Scientist: The target is an XRE-family transcriptional regulator from Alphaproteobacteria.

Its sequence: MTPFGYKMRQLRADKNVTQQQQADFLGVSKAYISALENGARGKPSTVLVDQICVWLGLIWDDAEELKRLATLSHPKPTIDVRKHTPDAVMLANMMAQNIERLDDQDCRLLLTALEKRLR

The starting minibinder: MRSREDMIAYLVGVFHRMYRETGDVELAKRFMAVYAGGDPELYDELERRFLELVAEYRAEKGLEQ

Predicted structure:
């Protein structure tokens, strides 16, 4: 389940709408929506996220949050570490090699630390 | 802190992006109608400003209708 997919399920529950209703409105299959939520079809396109936000009545901060989560939902993110410091190179490679060995609590702690540094 | 005019400008930007990405004016208008939710004054204002931007974009790109 991608961050976008998790948020989308919450938004549908909050708005009391179904995935089928969403598919019908957007003019896509329910299977296509499920694939986007699970990361099987890459990250959602900008136009698709705009359409979803309009349908759900999301603007400004609420729309920006969904858009942000969409950008963080790429199933194979690429990090080009050329011209970076040894520590940055090591960090990127250790994440790529070990991500499957980290549990949810480990990931939450690392995300919190990263978010704090990026403030 | 944001006004109704700011909200309308934001939304017109969203609908114009839909048009630029799809080439489909009627698609953008359908989403506009959904957002307006049966408010004809809101719909008419969104549509008017959206179509002004479409016309400007088409003139700039030589895509006159």
């Amino acid at each position: 389940m991608t961050p976008f997919g998790y948020k989308m399920r919450q938004l549908r529950a909050d708005k009391n709408v179904t995935q089928q209703q969403q598919a019908d409105f957007l003019g896509v299959s329910k299977a296509y929506i499920s694939a986007l939520e699970n990361g099987a079809r890459g990250k959602p396109s900008t136009v698709l996220v705009d359409q979803i936000c309009v349908w759900l009545g999301l603007i400004w901060d609420d729309a920006e949050e969904l858009k942000r989560l969409a950008t963080l939902s790429h199933p194979k993110p690429t990090i080009d570490v050329r011209k970076h410091t040894p520590d940055a190179v090591m960090l990127a490679n250790m994440m790529a090699q070990n991500i499957e060995r980290l549990d949810d609590q480990d990931c939450r702690l690392l995300l919190t630390a990263l978010e704090k540094r990026l403030r | 802190m944001r006004s109704r005019e700011d909200m309308i400008a934001y939304l017109v930007g969203v609908f114009h992006r839909m048009y630029r990405e799809t080439g489909d004016v009627e698609l953008a208008k359908r989403f506009m109608a959904v957002y307006a939710g049966g408010d004809p004054e809101l719909y008419d204002e969104l549509e008017r400003r959206f179509l002004e931007l479409v016309a400007e974009y088409r003139a700039e790109k030589g895509l006159e209708q």

Where do they meet?

Colleague: Two binder helices cover a helical patch around the target's Asp50 and Val54, and a loop carrying its Ile59 and Trp60. All structures and effects here come from prediction, not measurement.

Scientist: What does binder phenylalanine 31 to asparagine do?

Colleague: Phe31, in the second helix, rests against target Phe25, Leu26, Gln51 and Val54. The mutant ranks better and becomes the incumbent. Asn31 only grazes that patch, while binder Thr22 gains target Val47 and binder Met18 leaves Val54. The binder may settle differently, but these contacts don't clearly explain the gain.

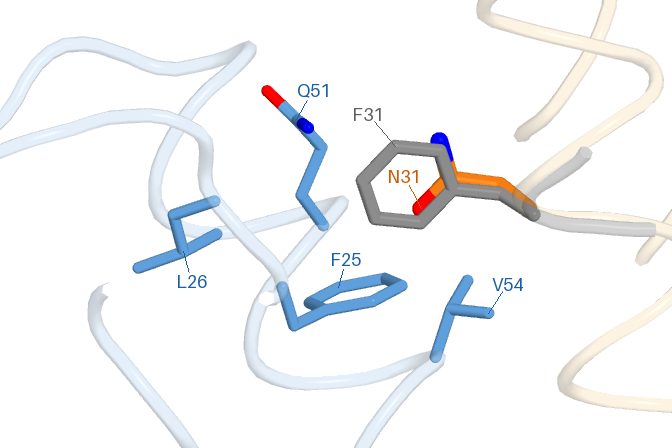
Phenylalanine 31 (gray) to asparagine (orange), with target Phe25, Leu26, Gln51 and Val54 in blue. These views use one predicted model apiece and draw its polar contacts as dashes; the text goes by what most predictions agree on, which may be fewer bonds.

Scientist: And arginine 2 to methionine with asparagine 31 to serine?

Colleague: Arg2, in the opening loop, touches target Trp60 and forms a salt bridge with Asp61; Asn31 makes only glancing contacts. This scores far below the incumbent, with no reliable placement. Losing the charge pair may contribute.

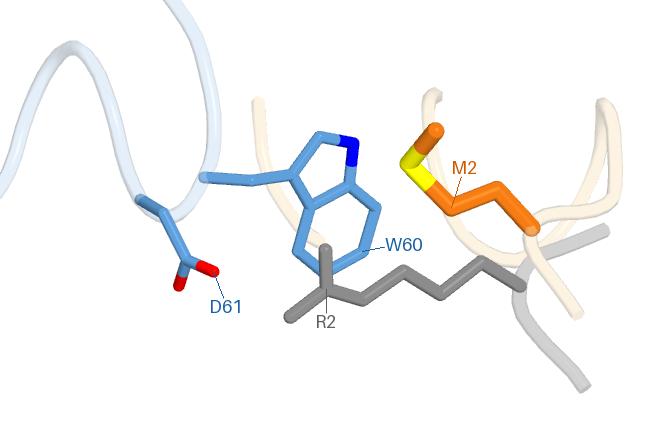
Arginine 2 to methionine, beside target Trp60 and Asp61.

Scientist: Serine 3 to aspartate with tyrosine 10 to phenylalanine?

Colleague: Ser3 has no lasting contact. Tyr10, in the first helix, lies against target Ile59 and Trp60, hydrogen bonding to the latter's backbone. Predicted binding is reduced. Phe10 keeps the packing but lacks the bonding hydroxyl, and binder Tyr35 loses target Gly57. Either mutation could be responsible.

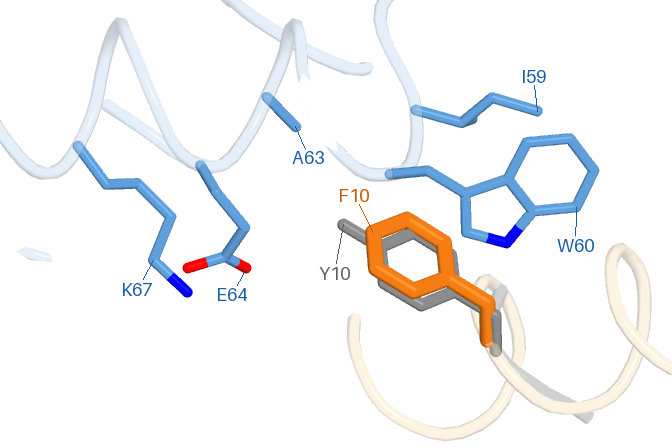
Tyrosine 10 to phenylalanine, near target Ile59 and Trp60.

Scientist: What about arginine 2 to glutamate and arginine 17 to glutamine?

Colleague: Arg2 pairs with target Asp61, and Arg17 with Asp50, despite the target's positive Lys67 nearby. The modelled interaction gets much weaker. Glu2 still touches Trp60, but Gln17 only brushes Asp50, and binder Tyr35 loses Gly57. The missing salt bridges are a likely cause.

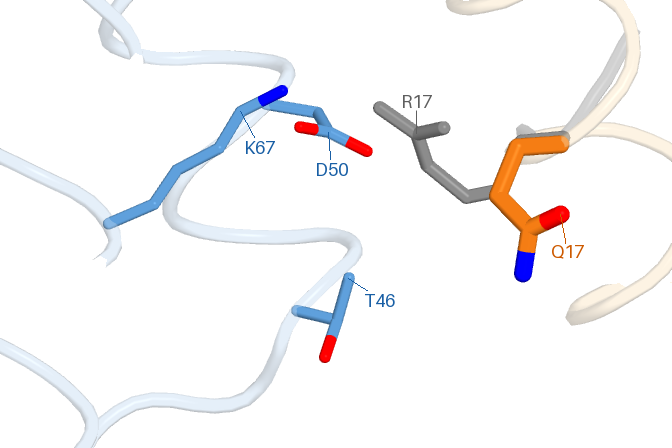
Arginine 17 to glutamine, with target Thr46, Asp50 and Lys67.

Scientist: Leucine 27 to alanine plus valine 34 to serine?

Colleague: In the second helix, Leu27 skims target Gln51, and Val34 meets Phe25 and Trp55. The mutant ranks far worse, and its pose is uncertain. Smaller side chains, one of them polar, probably cover this surface poorly.

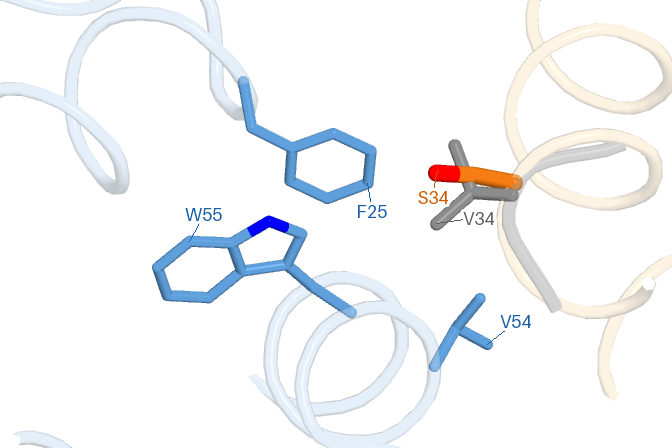
Valine 34 to serine, overlaid on the earlier pose by target Phe25, Val54 and Trp55.

Scientist: Tyrosine 10 to phenylalanine again, now with glutamate 21 to methionine?

Colleague: Tyr10 holds the target's Ile59 and Trp60, and Glu21 leans on its Val47. Predicted binding is much weaker, with no dependable pose. Both Phe10 mutants fall behind, but neither isolates the hydroxyl's role.

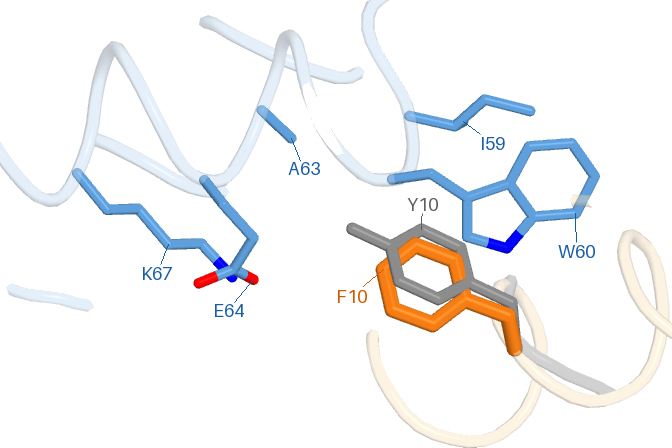
Tyrosine 10 to phenylalanine, overlaid on the earlier pose by target Ile59 and Trp60.

Scientist: Arginine 2 to tyrosine with asparagine 31 to isoleucine?

Colleague: Arg2 engages target Trp60 and Asp61, while Asn31 grazes the patch around Val54. This scores far below the incumbent and cannot be placed reliably. Tyrosine cannot replace the salt bridge, which may be part of the cost.

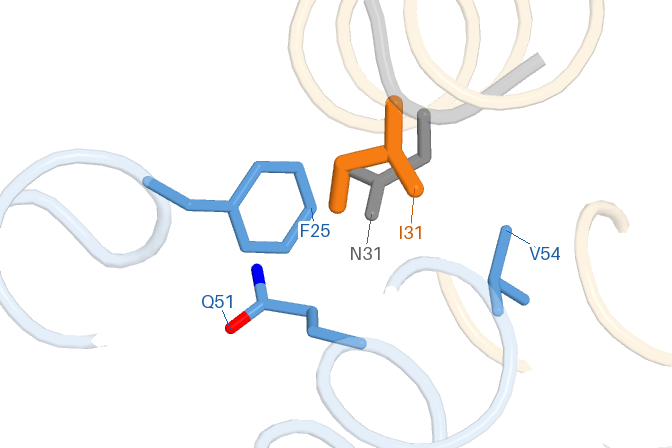
Asparagine 31 to isoleucine, near target Phe25, Gln51 and Val54.

Scientist: How about phenylalanine 15 to proline and arginine 17 to proline?

Colleague: Phe15 contacts target Val54, and Arg17 pairs with Asp50. Predicted binding is sharply reduced, leaving no trustworthy pose. Proline lacks the backbone hydrogen that helices rely on, so two probably disrupt the first helix.

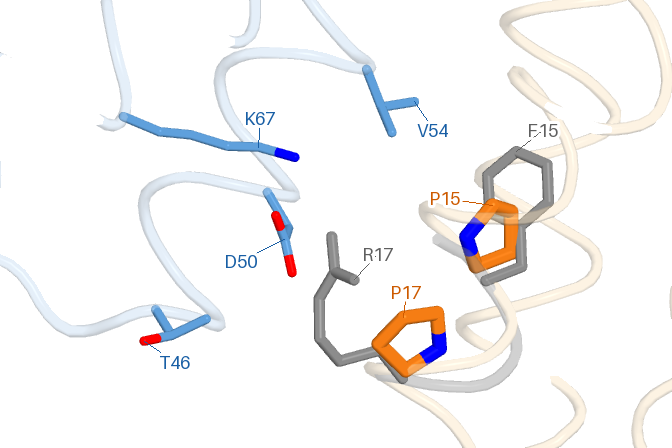
Phenylalanine 15 and arginine 17 to proline, with target Asp50 and Val54.

Scientist: Arginine 2 to asparagine with phenylalanine 15 to methionine?

Colleague: Arg2 meets target Trp60 and Asp61, and Phe15 meets Val54. The mutant ranks far worse. Both replacements keep their packing, but the salt bridge goes, as does binder Tyr35's contact with Gly57. That suggests the charge matters, though Arg2 never changes alone.

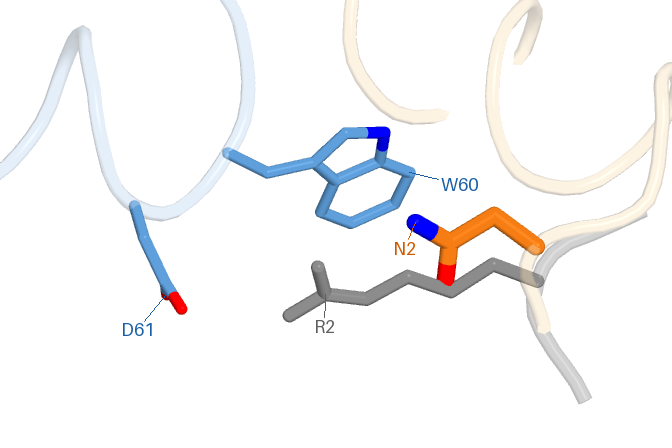
Arginine 2 to asparagine, beside target Trp60 and Asp61.

Scientist: Methionine 32 to isoleucine with tyrosine 35 to tryptophan?

Colleague: In the second helix, Met32 has no consistent target contact, while Tyr35 covers target Val54, Gly57 and Ile59. Predicted binding is improved, making this the incumbent. Trp35 keeps those partners, Ile32 stays off the interface, and binder Val34 gains Val54. The broader ring may cover this nonpolar surface better, although Ile32 could help indirectly.

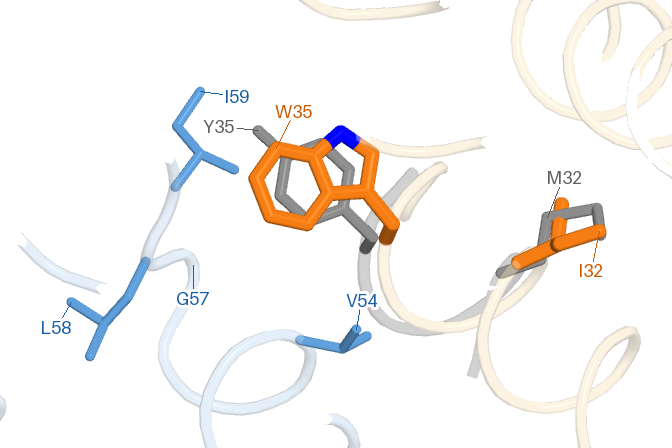
Tyrosine 35 to tryptophan and methionine 32 to isoleucine, with target Val54, Gly57 and Ile59.

Scientist: And leucine 11 to methionine with valine 14 to isoleucine?

Colleague: From the first helix, Leu11 touches target Ile59 and Val14 touches Asp50. The modelled interaction gets stronger, and both mutations carry forward, their partners unchanged. Binder Asp6 gains target Trp60, binder Met7 shifts from Trp60 to Ile59, and Tyr10 hydrogen bonds to target Glu64, while Phe15 loosens from Val54. Modest changes in shape may seat the helix better.

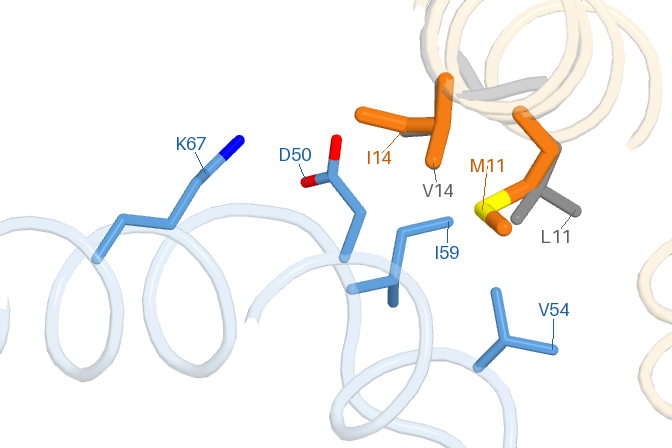
Leucine 11 to methionine and valine 14 to isoleucine, with target Asp50 and Ile59.

Scientist: Serine 3 to valine plus methionine 18 to lysine?

Colleague: Ser3 has no stable partner, and Met18 lies across target Asp50 and Gln51. This scores far below the new incumbent, without a reliable pose. Lysine's charge may be costly to bury, even near an aspartate.

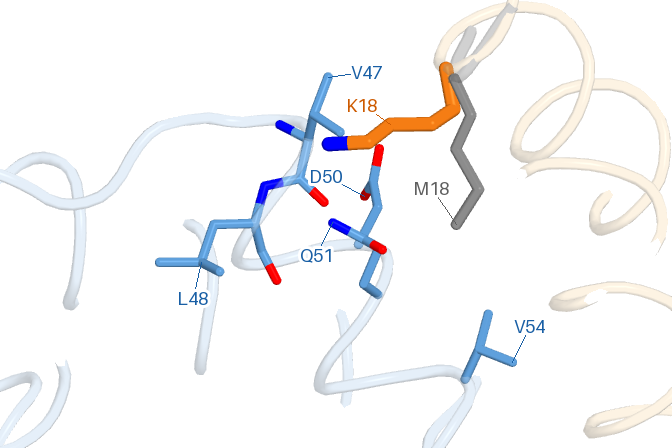
Methionine 18 to lysine, overlaid on the earlier pose by target Asp50 and Gln51.

Scientist: What happens with asparagine 31 to glycine and tryptophan 35 to isoleucine?

Colleague: Asn31 now rests on target Val54, and Trp35 spans Val54, Gly57, Leu58 and Ile59. Predicted binding is much weaker. Ile35 keeps only Val54, which Gly31 scarcely reaches. Binder Phe15 and Met18 gain Val54, but Met7 loses Ile59 and Tyr10 its bond to Glu64. Lost loop coverage probably hurts, and glycine may loosen the helix.

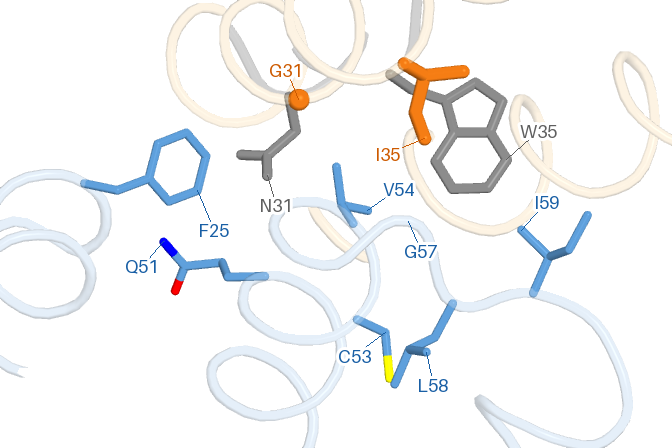
Tryptophan 35 to isoleucine and asparagine 31 to glycine, with target Val54, Gly57, Leu58 and Ile59.

Scientist: Threonine 22 to isoleucine with asparagine 31 to tyrosine?

Colleague: Thr22 touches target Val47, and Asn31 touches Val54. Predicted binding is essentially unchanged, so the incumbent stays. Ile22 keeps Val47, Tyr31 reaches target Phe25, Gln51 and Val54, and binder Phe15 regains Val54. Extra contact here apparently brings no net benefit.

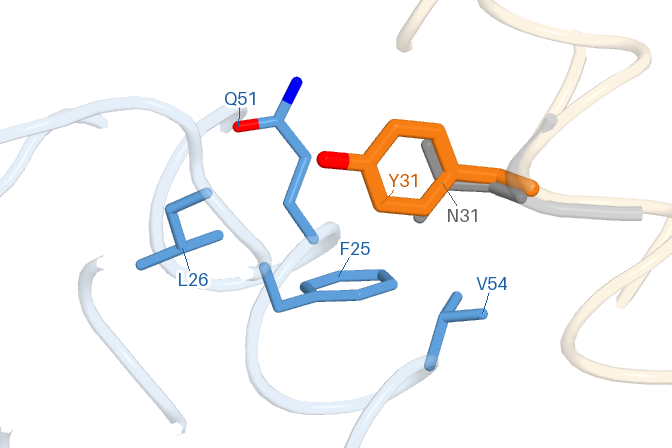
Asparagine 31 to tyrosine, near target Phe25, Gln51 and Val54.

Scientist: Isoleucine 14 to tyrosine with valine 34 to lysine?

Colleague: Ile14 sits against target Asp50, and Val34 against Phe25 and Val54. The mutant ranks far worse and has no convincing placement. The ring may crowd the interface, or the charge may suit the nonpolar patch poorly.

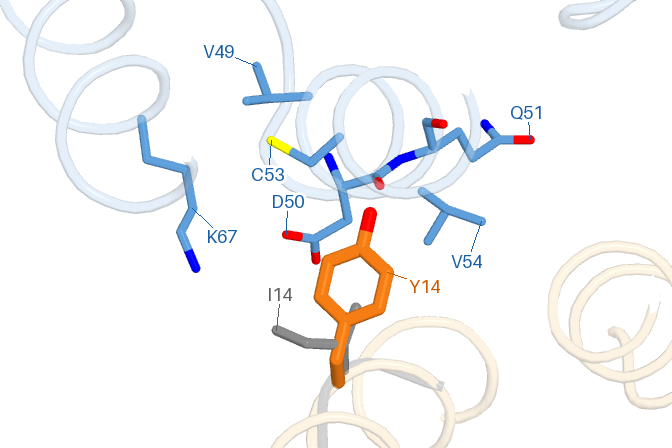
Isoleucine 14 to tyrosine, overlaid on the earlier pose by target Asp50 and Val54.

Scientist: And phenylalanine 15 to arginine with methionine 18 to tryptophan?

Colleague: Phe15 just brushes target Val54, while Met18 covers Asp50 and Gln51. The modelled interaction gets far weaker, and the pose is unresolved. Rigid tryptophan may not fit where flexible methionine does, and arginine adds charge near a nonpolar surface.

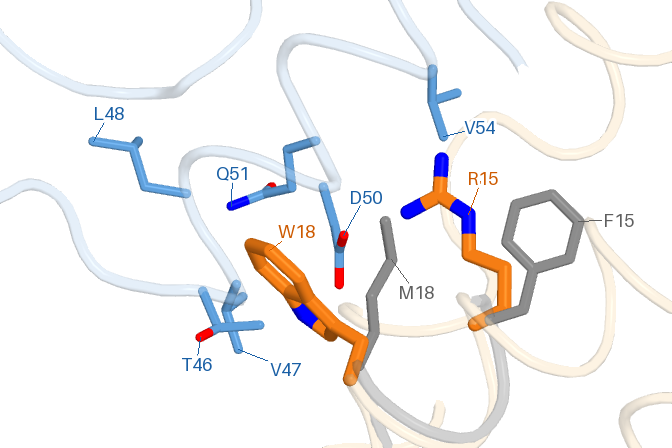
Methionine 18 to tryptophan and phenylalanine 15 to arginine, overlaid on the earlier pose by target Asp50, Gln51 and Val54.

Scientist: Tyrosine 10 to isoleucine, alone?

Colleague: Tyr10 lies on target Ile59 and Trp60 and bonds to Glu64. The mutant scores far below the incumbent, with no dependable pose. A short, branched side chain probably cannot reproduce the ring's reach and flat face.

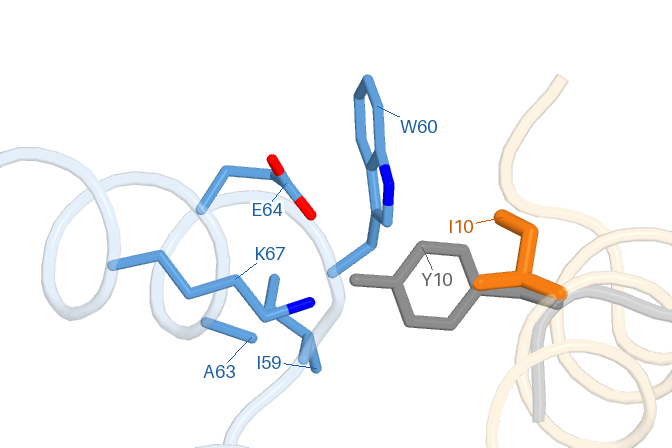
Tyrosine 10 to isoleucine, with target Ile59, Trp60 and Glu64.

Scientist: Tyrosine 10 to tryptophan?

Colleague: Starting from those same contacts, this ranks about level, and the incumbent keeps tyrosine. Trp10 retains target Ile59 and Trp60 and adds Ala63, without the Glu64 bond. The added packing may offset that loss.

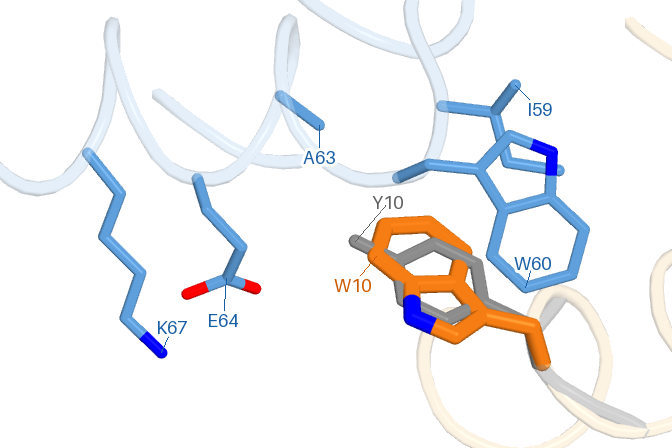
Tyrosine 10 to tryptophan, with target Ile59, Trp60, Ala63 and Glu64.

Scientist: Isoleucine 14 to lysine with methionine 18 to asparagine?

Colleague: Both original residues press against target Asp50, and Met18 also against Gln51. Predicted binding is greatly reduced, with no reliable pose. Although those target residues are polar, this spot seems to favor nonpolar packing.

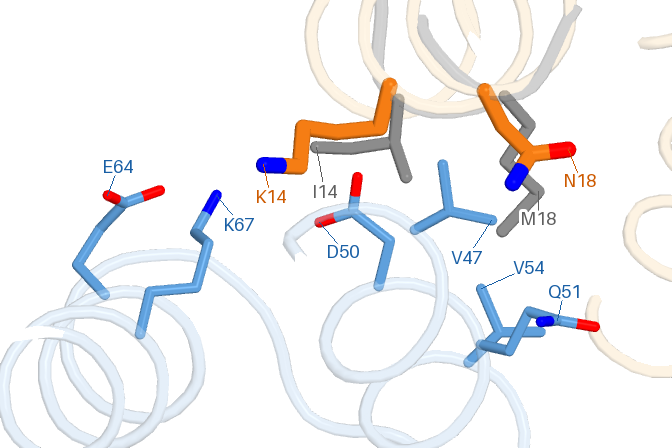
Isoleucine 14 to lysine and methionine 18 to asparagine, overlaid on the earlier pose by target Asp50 and Gln51.

Scientist: Which design is best overall?

Colleague: The one carrying Met11, Ile14, Asn31, Ile32 and Trp35. It ranks far better than the start, and its interface is confidently predicted.

Its sequence: MRSREDMIAYMVGIFHRMYRETGDVELAKRNIAVWAGGDPELYDELERRFLELVAEYRAEKGLEQ

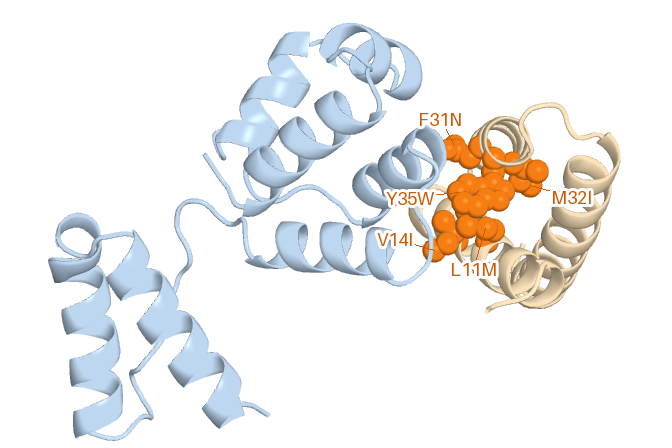
The final complex, with the target pale blue, the binder pale orange and changed side chains as orange spheres.

Scientist: So what does this target want from a binder?

Colleague: The predictions favor aromatic rings against the target loop bearing Ile59 and Trp60: tyrosine or tryptophan at binder position 10 and tryptophan at 35, supported by Met7 and Met11. On the target's helical patch, they favor moderately sized nonpolar side chains at binder positions 14, 18 and 34, with Arg17 paired to target Asp50. Position 31 needs no large ring, and Arg2 seems worth keeping, though it is absent from the final contacts.

They disfavor charge or bulky rings at 14 and 18, polar residues at 34, isoleucine at 10 or 35, and prolines within the first helix. Most mutations come in pairs, so the evidence for any single position is firmest at 10.